# Side-chain swaps in a nanobody directed at a ParB/Sulfiredoxin domain-containing protein

Target sequence: MKIEAAALSEIQFKECAYPKTLKDSLKRIGLNFPIHVRKLRDGYQCVDGAKRLSAIQQILKEDPAFHKFQSIRILVVETARTAPPYHLHNHH

Starting nanobody (VHH) sequence: QLQLVESGGGLVQAGGSLRLSCTASGSYKEMGWFRQGPGKEREFVAYIVVSIGSTYYADSVKGRFTISRDNAKNTLYLQMNSLKSEDTAVYYCAAQFIEDPDTEVWGKGTRVTVSS

Co-folded model of the target and the binder:
Amino acid sequence: MKIEAAALSEIQFKECAYPKTLKDSLKRIGLNFPIHVRKLRDGYQCVDGAKRLSAIQQILKEDPAFHKFQSIRILVVETARTAPPYHLHNHH
Amino acid sequence: QLQLVESGGGLVQAGGSLRLSCTASGSYKEMGWFRQGPGKEREFVAYIVVSIGSTYYADSVKGRFTISRDNAKNTLYLQMNSLKSEDTAVYYCAAQFIEDPDTEVWGKGTRVTVSS
């Protein structure tokens, strides 16, 4: 599994409140732990990291050329599931 | 208050091994190793997500490096085998702690130099 990158516009998330200290930290050190996402047909859905994405959205609103967030680190996460009975020829 | 303490860096010959340690001051949800080589940008090395028990590795270290943890000591390890000159870097431990889960906490780094 790889850590990938996406533009903010490719990531669906619910906007939410965040502390100013989070926005300040993101500006200073960037985002190094990936946002957890589910892959969609056309983009991604945020599973974990909506506060960080909300803060990044504001940073880019204030400065659209802010270099740290022209792309955002993401991890496509999968929910473990039991294979259906016909899944004995499991796909790897 | 929330902090990470790294150790284990040093000078090692190519082909050798080294183990890095990072002790966390609190419970973490995600923790990992990053590195920055001379003239390079910081890059991901290895990462663990506690809630799902999954580990992730950069392609350049896969098969040579192993991340592990000792929960009793709240310590993360990076076992580095078959070291190459391109592994020379400052290695950083970083974490997201449960009590402040969106904030990244970083160690000061430990230098690894791989000589020929």
């Amino acid at each position: 599994m790889k850590i990938e990158a996406a533009a903010l516009s490719e990531i669906q998330f619910k906007e939410c409140a965040y502390p100013k200290t989070l926005k300040d930290s993101l500006k200073r050190i960037g985002l190094n732990f990936p946002i957890h996402v589910r892959k969609l047909r056309d983009g991604y859905q945020c599973v974990d990291g909506a506060k960080r994405l909300s803060a990044i959205q504001q940073i880019l609103k204030e400065d659209p050329a802010f270099h740290k967030f022209q792309s955002i680190r993401i991890l496509v996460v999968e929910t473990a599931r039991t294979a259906p009975p016909y899944h004995l020829h499991n796909h790897h | 208050q929330l902090q990470l303490v790294e150790s284990g860096g040093g000078l090692v010959q190519a082909g050798g091994s080294l183990r890095l340690s990072c002790t966390a001051s609190g419970s973490y949800k995600e923790m990992g190793w990053f590195r920055q080589g001379p003239g390079k940008e910081r890059e991901f090395v290895a990462y663990i997500v506690v809630s799902i028990g999954s580990t992730y590795y950069a392609d350049s270290v896969k098969g040579r490096f192993t991340i592990s943890r000792d929960n009793a000591k709240n310590t993360l390890y990076l076992q580095m085998n078959s070291l190459k000159s391109e592994d020379t870097a400052v290695y950083y431990c970083a974490a997201q702690f449960i009590e402040d889960p969106d904030t990244e906490v970083w160690g000061k780094g430990t230098r690894v130099t791989v000589s020929s």

The target is a ParB/Sulfiredoxin domain-containing protein from Erysipelotrichales, or possibly one domain of it. Both chains are numbered sequentially, without an antibody numbering scheme. All structures here are predicted, and the binding outcomes are computed from them rather than measured.

The site includes a target loop bearing Asn32, Phe33 and Pro34, met by the binder's Glu30, Phe34, Tyr47, Ala94, Gln96, Glu104 and Trp106. Target strands contribute His36, Asp48 and Leu75, and helices contribute Leu22, Lys51 and Arg52. The target's N-terminus lies against binder Phe44, Tyr56 and Asp59. Each mutant is built on and compared with the parent, the best design up to that point.

## D102K

Introduced into the starting binder, D102K is a predicted setback for binding. Binder Asp102 rests against target Leu22 and forms a salt bridge with Arg52. Lysine gives up both and pairs with target Asp48, while binder Asp100 finds target Lys51. The new pairings apparently do not repay the loss, and Asp102 stays.

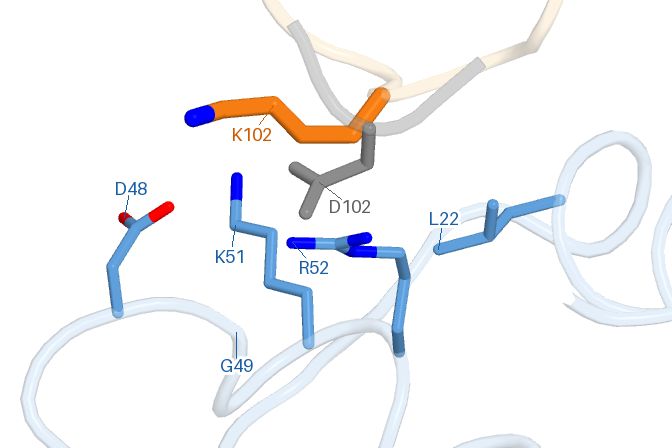
D102K beside target Leu22, Asp48, Lys51 and Arg52, with the old side chain gray, the new one orange and target residues blue. The close-ups each come from a single predicted structure, whose polar contacts are dashed; the discussion ignores those that don't recur across predictions.

## Y47L and Q96S

The Y47L, Q96S mutant is predicted to bind less tightly than the parent. Binder Leu47 keeps the tyrosine's contacts with target Phe33 and Pro34, but Ser96 scarcely reaches the Phe33 ring that glutamine lay against. This points to position 96, although the pair does not isolate it.

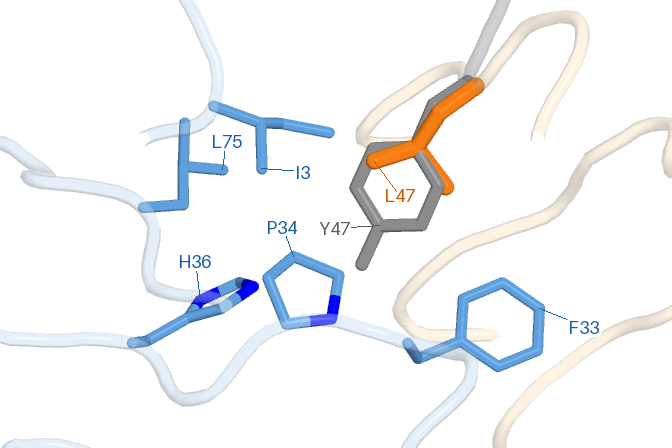
Y47L with target Phe33, Pro34 and His36.

## V50I, I52S, Q96L and P101S

With V50I, I52S, Q96L and P101S, the modelled association seems to improve. Binder Leu96 retains target Phe33 and also reaches Arg52. Ser101, replacing a proline with no lasting contact, meets target Pro19 and hydrogen-bonds to Lys51. Binder positions 50 and 52 have no consistent partner before or after. The new contacts offer a plausible explanation, but credit belongs to all four swaps, which pass into the new parent.

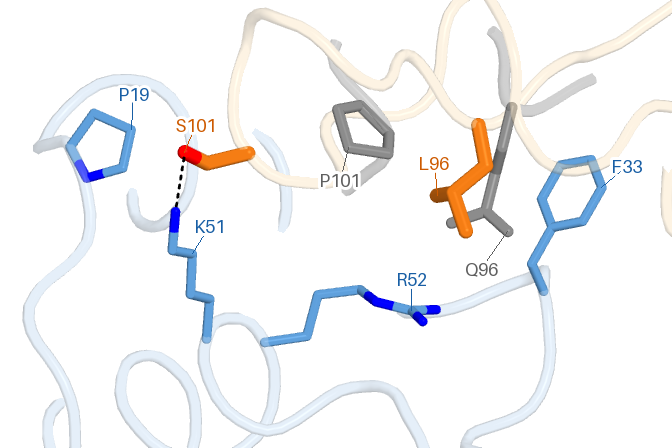
Q96L and P101S with target Pro19, Phe33, Lys51 and Arg52.

## E30S, M31W, S101V and E104V

The prediction for E30S, M31W, S101V and E104V is a large loss in affinity. Binder Glu104 hydrogen-bonds to target Asn32 and to the backbone of Asn32 and Phe33, whereas valine merely leans on Phe33. The binder's bonds from Glu30 to target His36 and from Ser101 to target Lys51 also vanish, while position 31 remains peripheral. Several lost polar contacts may share the blame.

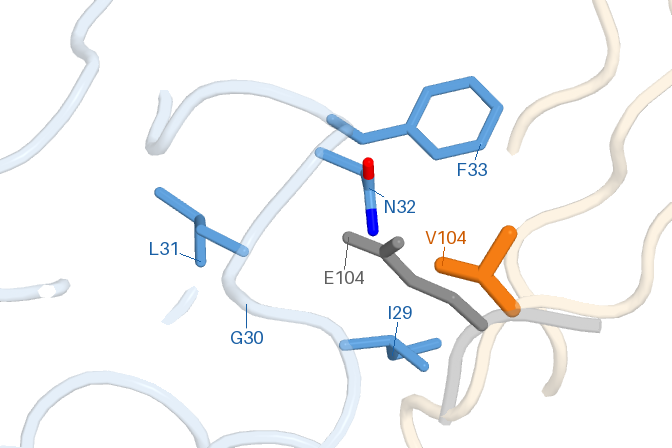
E104V beside the target stretch from Ile29 to Phe33.

## G32F, Y47L, T55I and A95V

Together, G32F, Y47L, T55I and A95V appear highly detrimental to predicted binding. The binder's new Phe32 settles on target Phe33 and Pro34, but its residue 47 loses these and a hydrogen bond to target His36, and its Phe34 leaves target Phe33. Binder positions 55 and 95 still offer little contact. The added ring may be displacing neighbours from a surface they already cover.

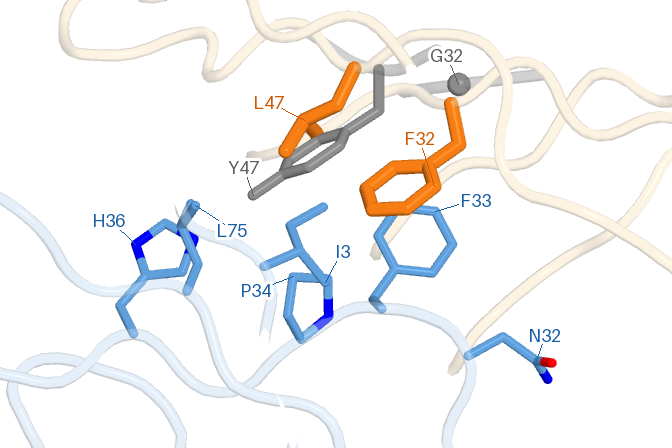
Y47L and G32F with target Phe33, Pro34, His36 and Leu75.

## E104L

On its own, E104L is a major setback for computed binding. Leucine still touches target Phe33, but its side chain cannot accept hydrogen bonds from Asn32 or the loop backbone. Binder Arg42 also loses its bond to target Asn32, and a new contact between binder Trp106 and target Ile29 does not compensate. This single swap suggests that the loop needs a polar partner at binder position 104.

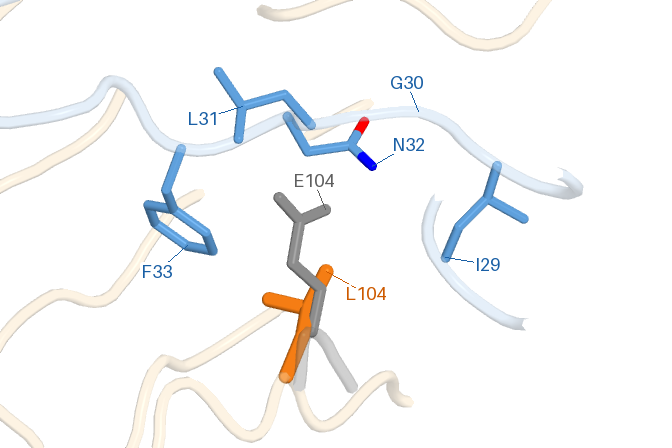
E104L with target Ile29, Asn32 and Phe33.

## M31L and V49T

The M31L, V49T mutant is expected to bind about as tightly as the parent. Before and after, binder residue 31 only grazes target Phe33, and residue 49 only grazes target His36. Similar-sized side chains seem tolerated at such marginal contacts. Neither swap is carried forward.

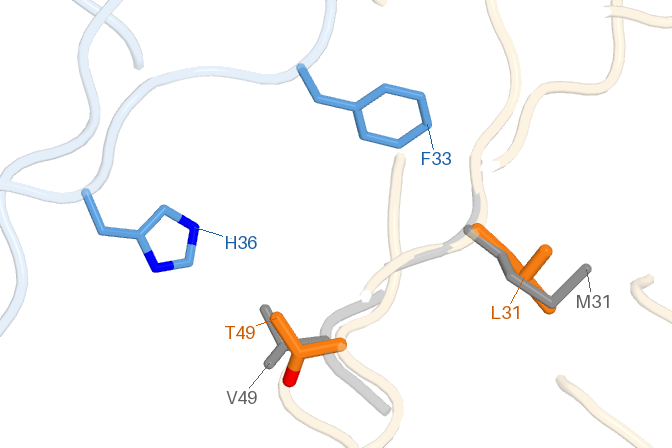
M31L and V49T with target Phe33 and His36.

## A95S, L96Q, D102Y and E104F

With A95S, L96Q, D102Y and E104F, the predicted association deteriorates sharply. The mutant cannot be placed reliably on the target, so its contacts are unknown. Aromatic rings replace both the acid that pairs with target Arg52 and the acid that holds the target's Asn32 loop, a likely cost, though the four effects cannot be separated.

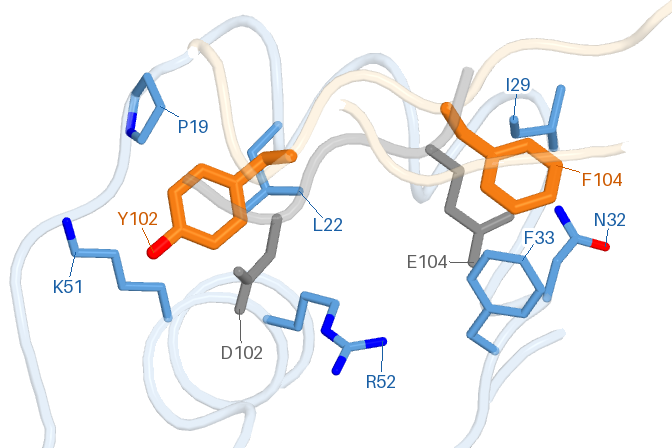
E104F and D102Y with target Asn32, Phe33, Lys51 and Arg52.

## L96G

L96G probably brings a large loss in predicted affinity. Binder Leu96 lies against target Phe33 and Arg52, while glycine leaves only a faint contact with Phe33. Removing the side chain presumably uncovers part of the ring, and may also loosen the binder's backbone.

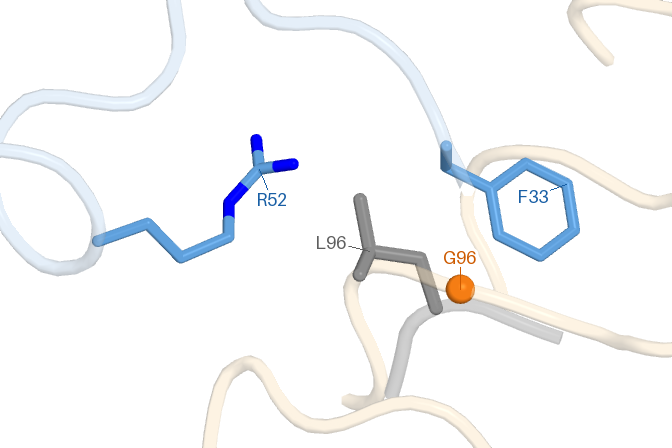
L96G with target Phe33 and Arg52.

## A94W and T103Y

A94W with T103Y appears severely detrimental to modelled binding, and no dependable complex emerges. In the parent, the small Ala94 sits directly against target Phe33, whereas Thr103 just brushes target Leu22 and Ser25. Tryptophan may not fit where a methyl group does, but the tyrosine could also contribute.

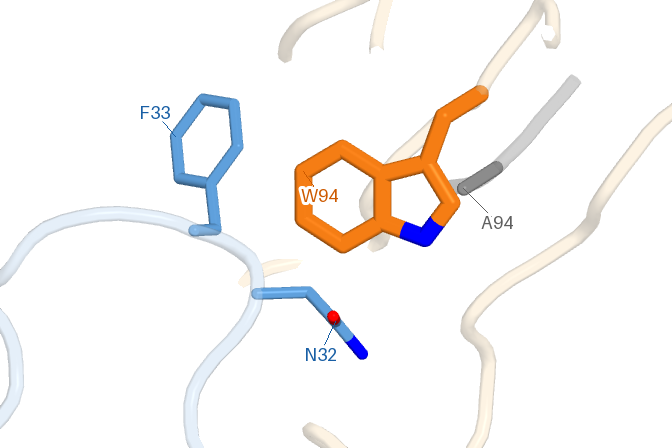
A94W with target Asn32 and Phe33.

## K29R, E30F, G32K and D100Y

Introduced together, K29R, E30F, G32K and D100Y are a large predicted setback. The binding geometry becomes uncertain, leaving only the parent as a guide. There, binder Lys29 pairs with target Asp48 and Glu30 hydrogen-bonds to target His36. Phenylalanine cannot keep the latter bond, and binder Lys32 would bring bulk and charge close to target Phe33. Either could matter.

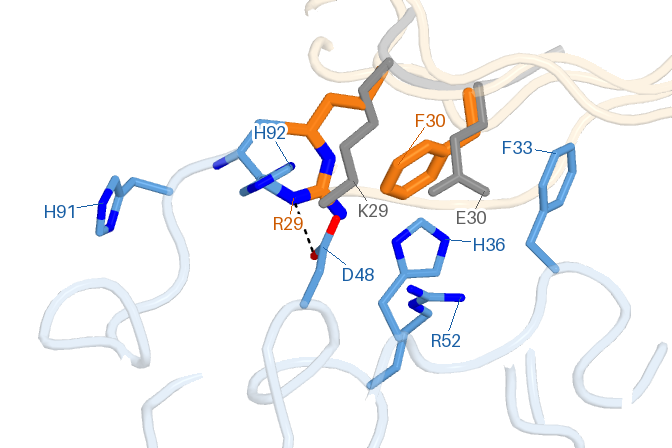
E30F and K29R with target Phe33, His36, Asp48 and Arg52.

## Y28P

The Y28P mutant is predicted to bind more tightly and becomes the parent. Neither residue at binder position 28 has a steady target partner, and the only change elsewhere is that binder Leu96 loses target Arg52. The contacts do not explain the gain; proline may restrict the binder's loop to a useful shape.

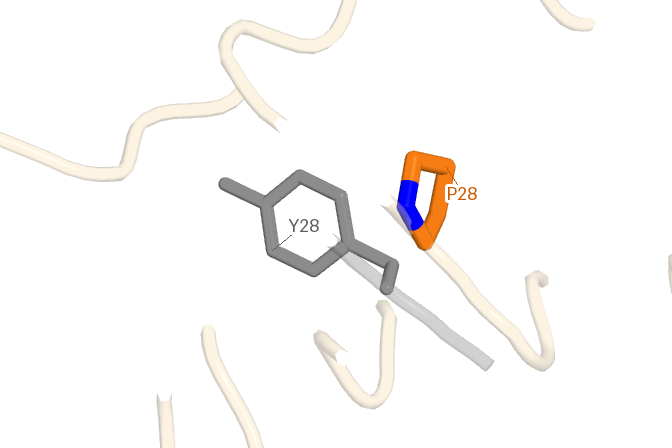
Y28P, with no target residue near enough to be drawn.

## M31Y and Y47T

With M31Y and Y47T, the computed association seems to deteriorate. Binder residue 31 stays marginal, while Thr47 keeps target Phe33 but loses Pro34 and the hydrogen bond to His36. Binder Asp102 also shifts its packing from target Arg52 to Lys51. Threonine may cover too little of the target loop, though it is not tested alone.

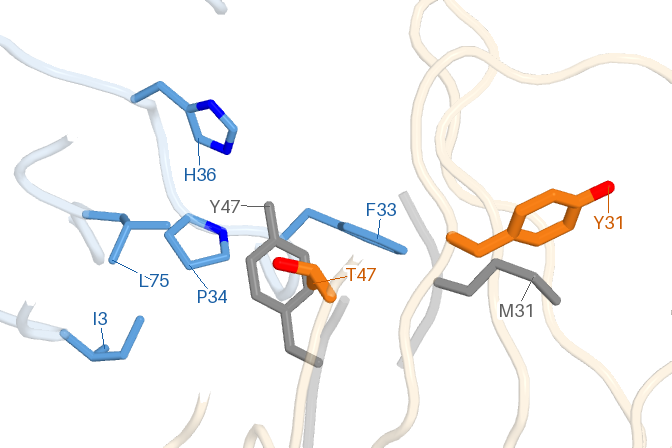
Y47T and M31Y with target Phe33, Pro34 and His36.

## S101E

S101E probably makes no real difference to predicted affinity. Glutamate preserves the contact with target Pro19 and adds a salt bridge to Lys51. The cost of stripping water from the charges may cancel their attraction, as often happens at protein surfaces. The parent keeps Ser101.

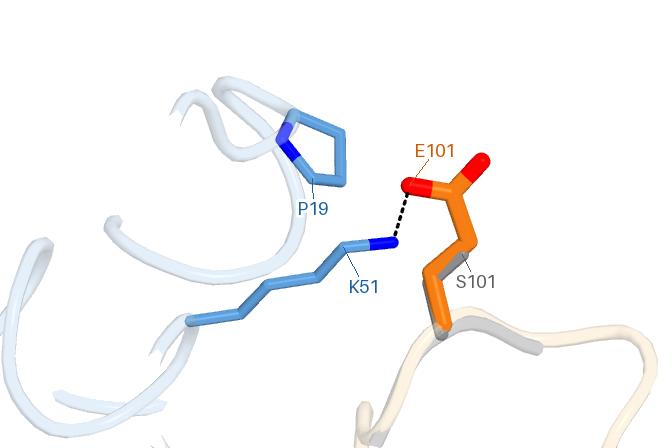
S101E with target Pro19 and Lys51.

## E30R, Y47K, S101G and T103H

The set E30R, Y47K, S101G and T103H appears strongly detrimental to predicted binding, despite new contacts. Binder Arg30 pairs with target Asp48 and bonds to the Pro34 backbone, and binder His103 bonds to target Thr21 and the Leu22 backbone. However, Arg30 lies near the like-charged target Arg52, Lys47 loses target Pro34, and Gly101 loses target Pro19. Repulsion and poorer packing plausibly outweigh the added bonds.

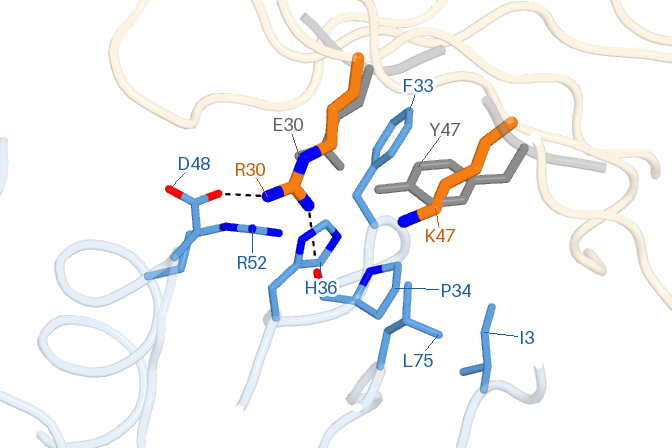
E30R and Y47K with target Phe33, Pro34, His36, Asp48 and Arg52.

## L96N

Introduced alone, L96N is a setback for modelled binding. Asparagine is close to leucine in size but polar, and it only skims target Phe33 and Arg52, where leucine sits firmly on Phe33. Together with L96G, this suggests that the ring prefers a hydrophobic partner at binder position 96.

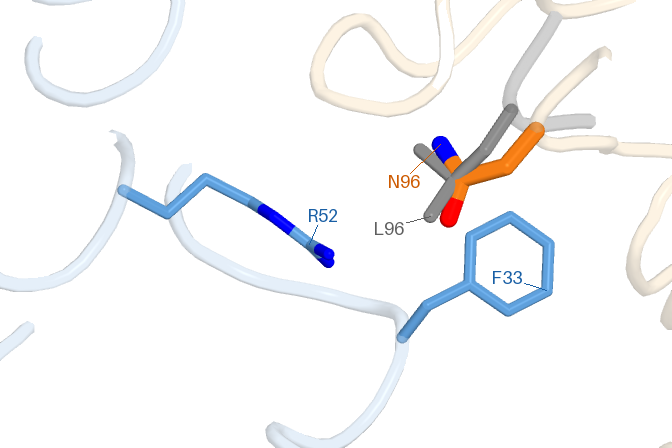
L96N with target Phe33 and Arg52.

## E30V, A94L, S101V and E104A

The E30V, A94L, S101V, E104A mutant is predicted to bind far less tightly than the parent, and its placement is unresolved. It removes the glutamates that bond to target His36 and the Asn32 loop, and enlarges binder residue 94 beside target Phe33. Lost hydrogen bonds and crowding are both possible causes.

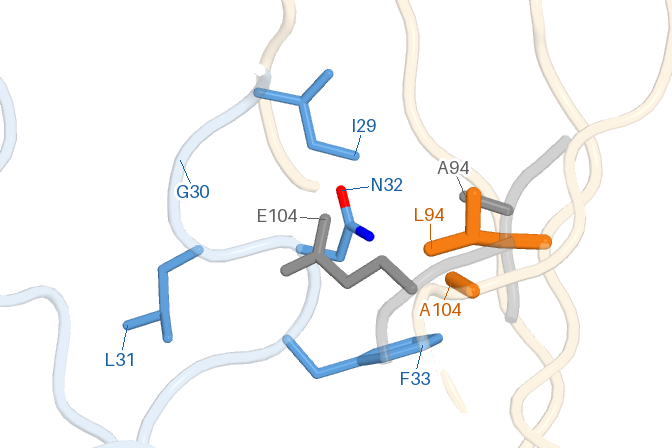
E104A and A94L beside target residues Ile29 to Phe33.

## V49F, L96F, T103F and E104Y

With V49F, L96F, T103F and E104Y, the modelled association deteriorates greatly, and no trustworthy arrangement of the chains results. The rings may crowd the places where binder Val49 meets target His36 and Leu96 meets target Phe33. The mutant also lacks Glu104, whose replacement by leucine is costly even alone.

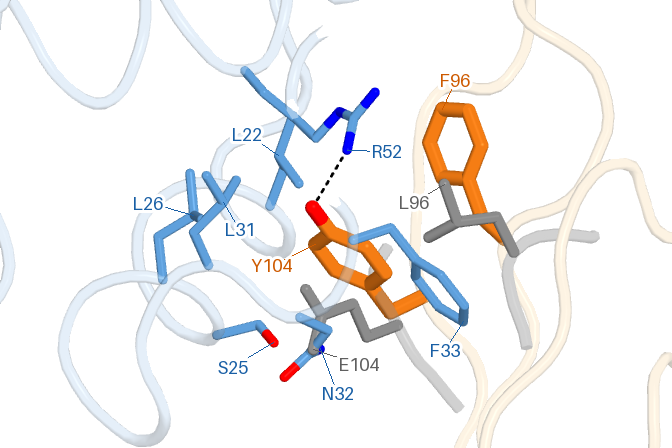
E104Y and L96F with target Leu22, Asn32, Phe33 and Arg52.

## Y47I and S101P

Y47I with S101P probably gives a gain in predicted affinity, and both swaps are kept. Binder Ile47 covers target Phe33 and Pro34 without tyrosine's bond to His36, while the restored Pro101 leaves target Pro19 and lightly touches Arg52. Elsewhere, binder Tyr56 gains target Ile3, and binder Asp102 gains target Leu22 and Lys51. The interface may settle more closely as a whole, but neither swap can be credited alone.

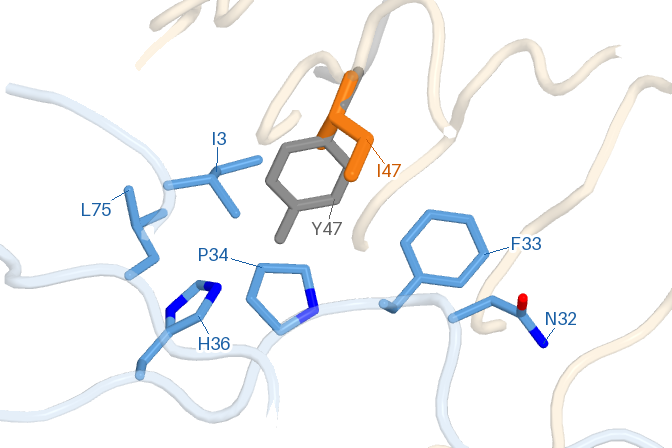
Y47I with target Ile3, Phe33, Pro34 and His36.

## The design carrying Y28P, Y47I, V50I, I52S and Q96L

This last mutant is the best of the series. It is predicted to bind far better than the start, and its interface is modelled with confidence.

Final sequence: QLQLVESGGGLVQAGGSLRLSCTASGSPKEMGWFRQGPGKEREFVAIIVISSGSTYYADSVKGRFTISRDNAKNTLYLQMNSLKSEDTAVYYCAALFIEDPDTEVWGKGTRVTVSS

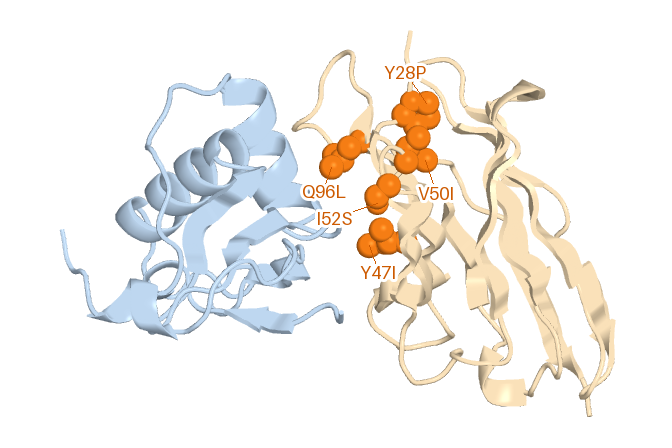
The whole final complex, with the target pale blue, the binder pale orange and side chains that differ from the start as orange spheres.

## What the target asks of a binder

The predictions favor a close, largely hydrophobic enclosure of target Phe33, supplied by binder Phe34, Ile47, Ala94 and Leu96. The evidence is most direct at 96, where leucine outperforms both glycine and asparagine. At 47, isoleucine and tyrosine each cover target Phe33 and Pro34; leucine, threonine and lysine occur only in poorer mutants, always alongside other swaps. Binder positions 32 and 94 seem best left small, although that too rests on combined swaps.

Around this core, the predictions favor acidic side chains on the binder: Glu104 for target Asn32 and the loop backbone, Asp102 for target Arg52 and, less certainly, Glu30 for target His36. Binder Lys29 pairs with target Asp48, and the binder's Phe44, Val49, Tyr56 and Trp106 complete the packing. Proline is favored at binder position 28 despite having no steady contact, while position 101 accepts serine, glutamate or proline.

The changes to avoid, by these predictions, are a hydrophobic residue at 104, charge reversal at 102, a tiny or polar residue at 96, and probably added bulk or positive charge around target Phe33. An extra salt bridge or hydrogen bond does not ensure better computed binding, particularly when existing packing is given up to make it.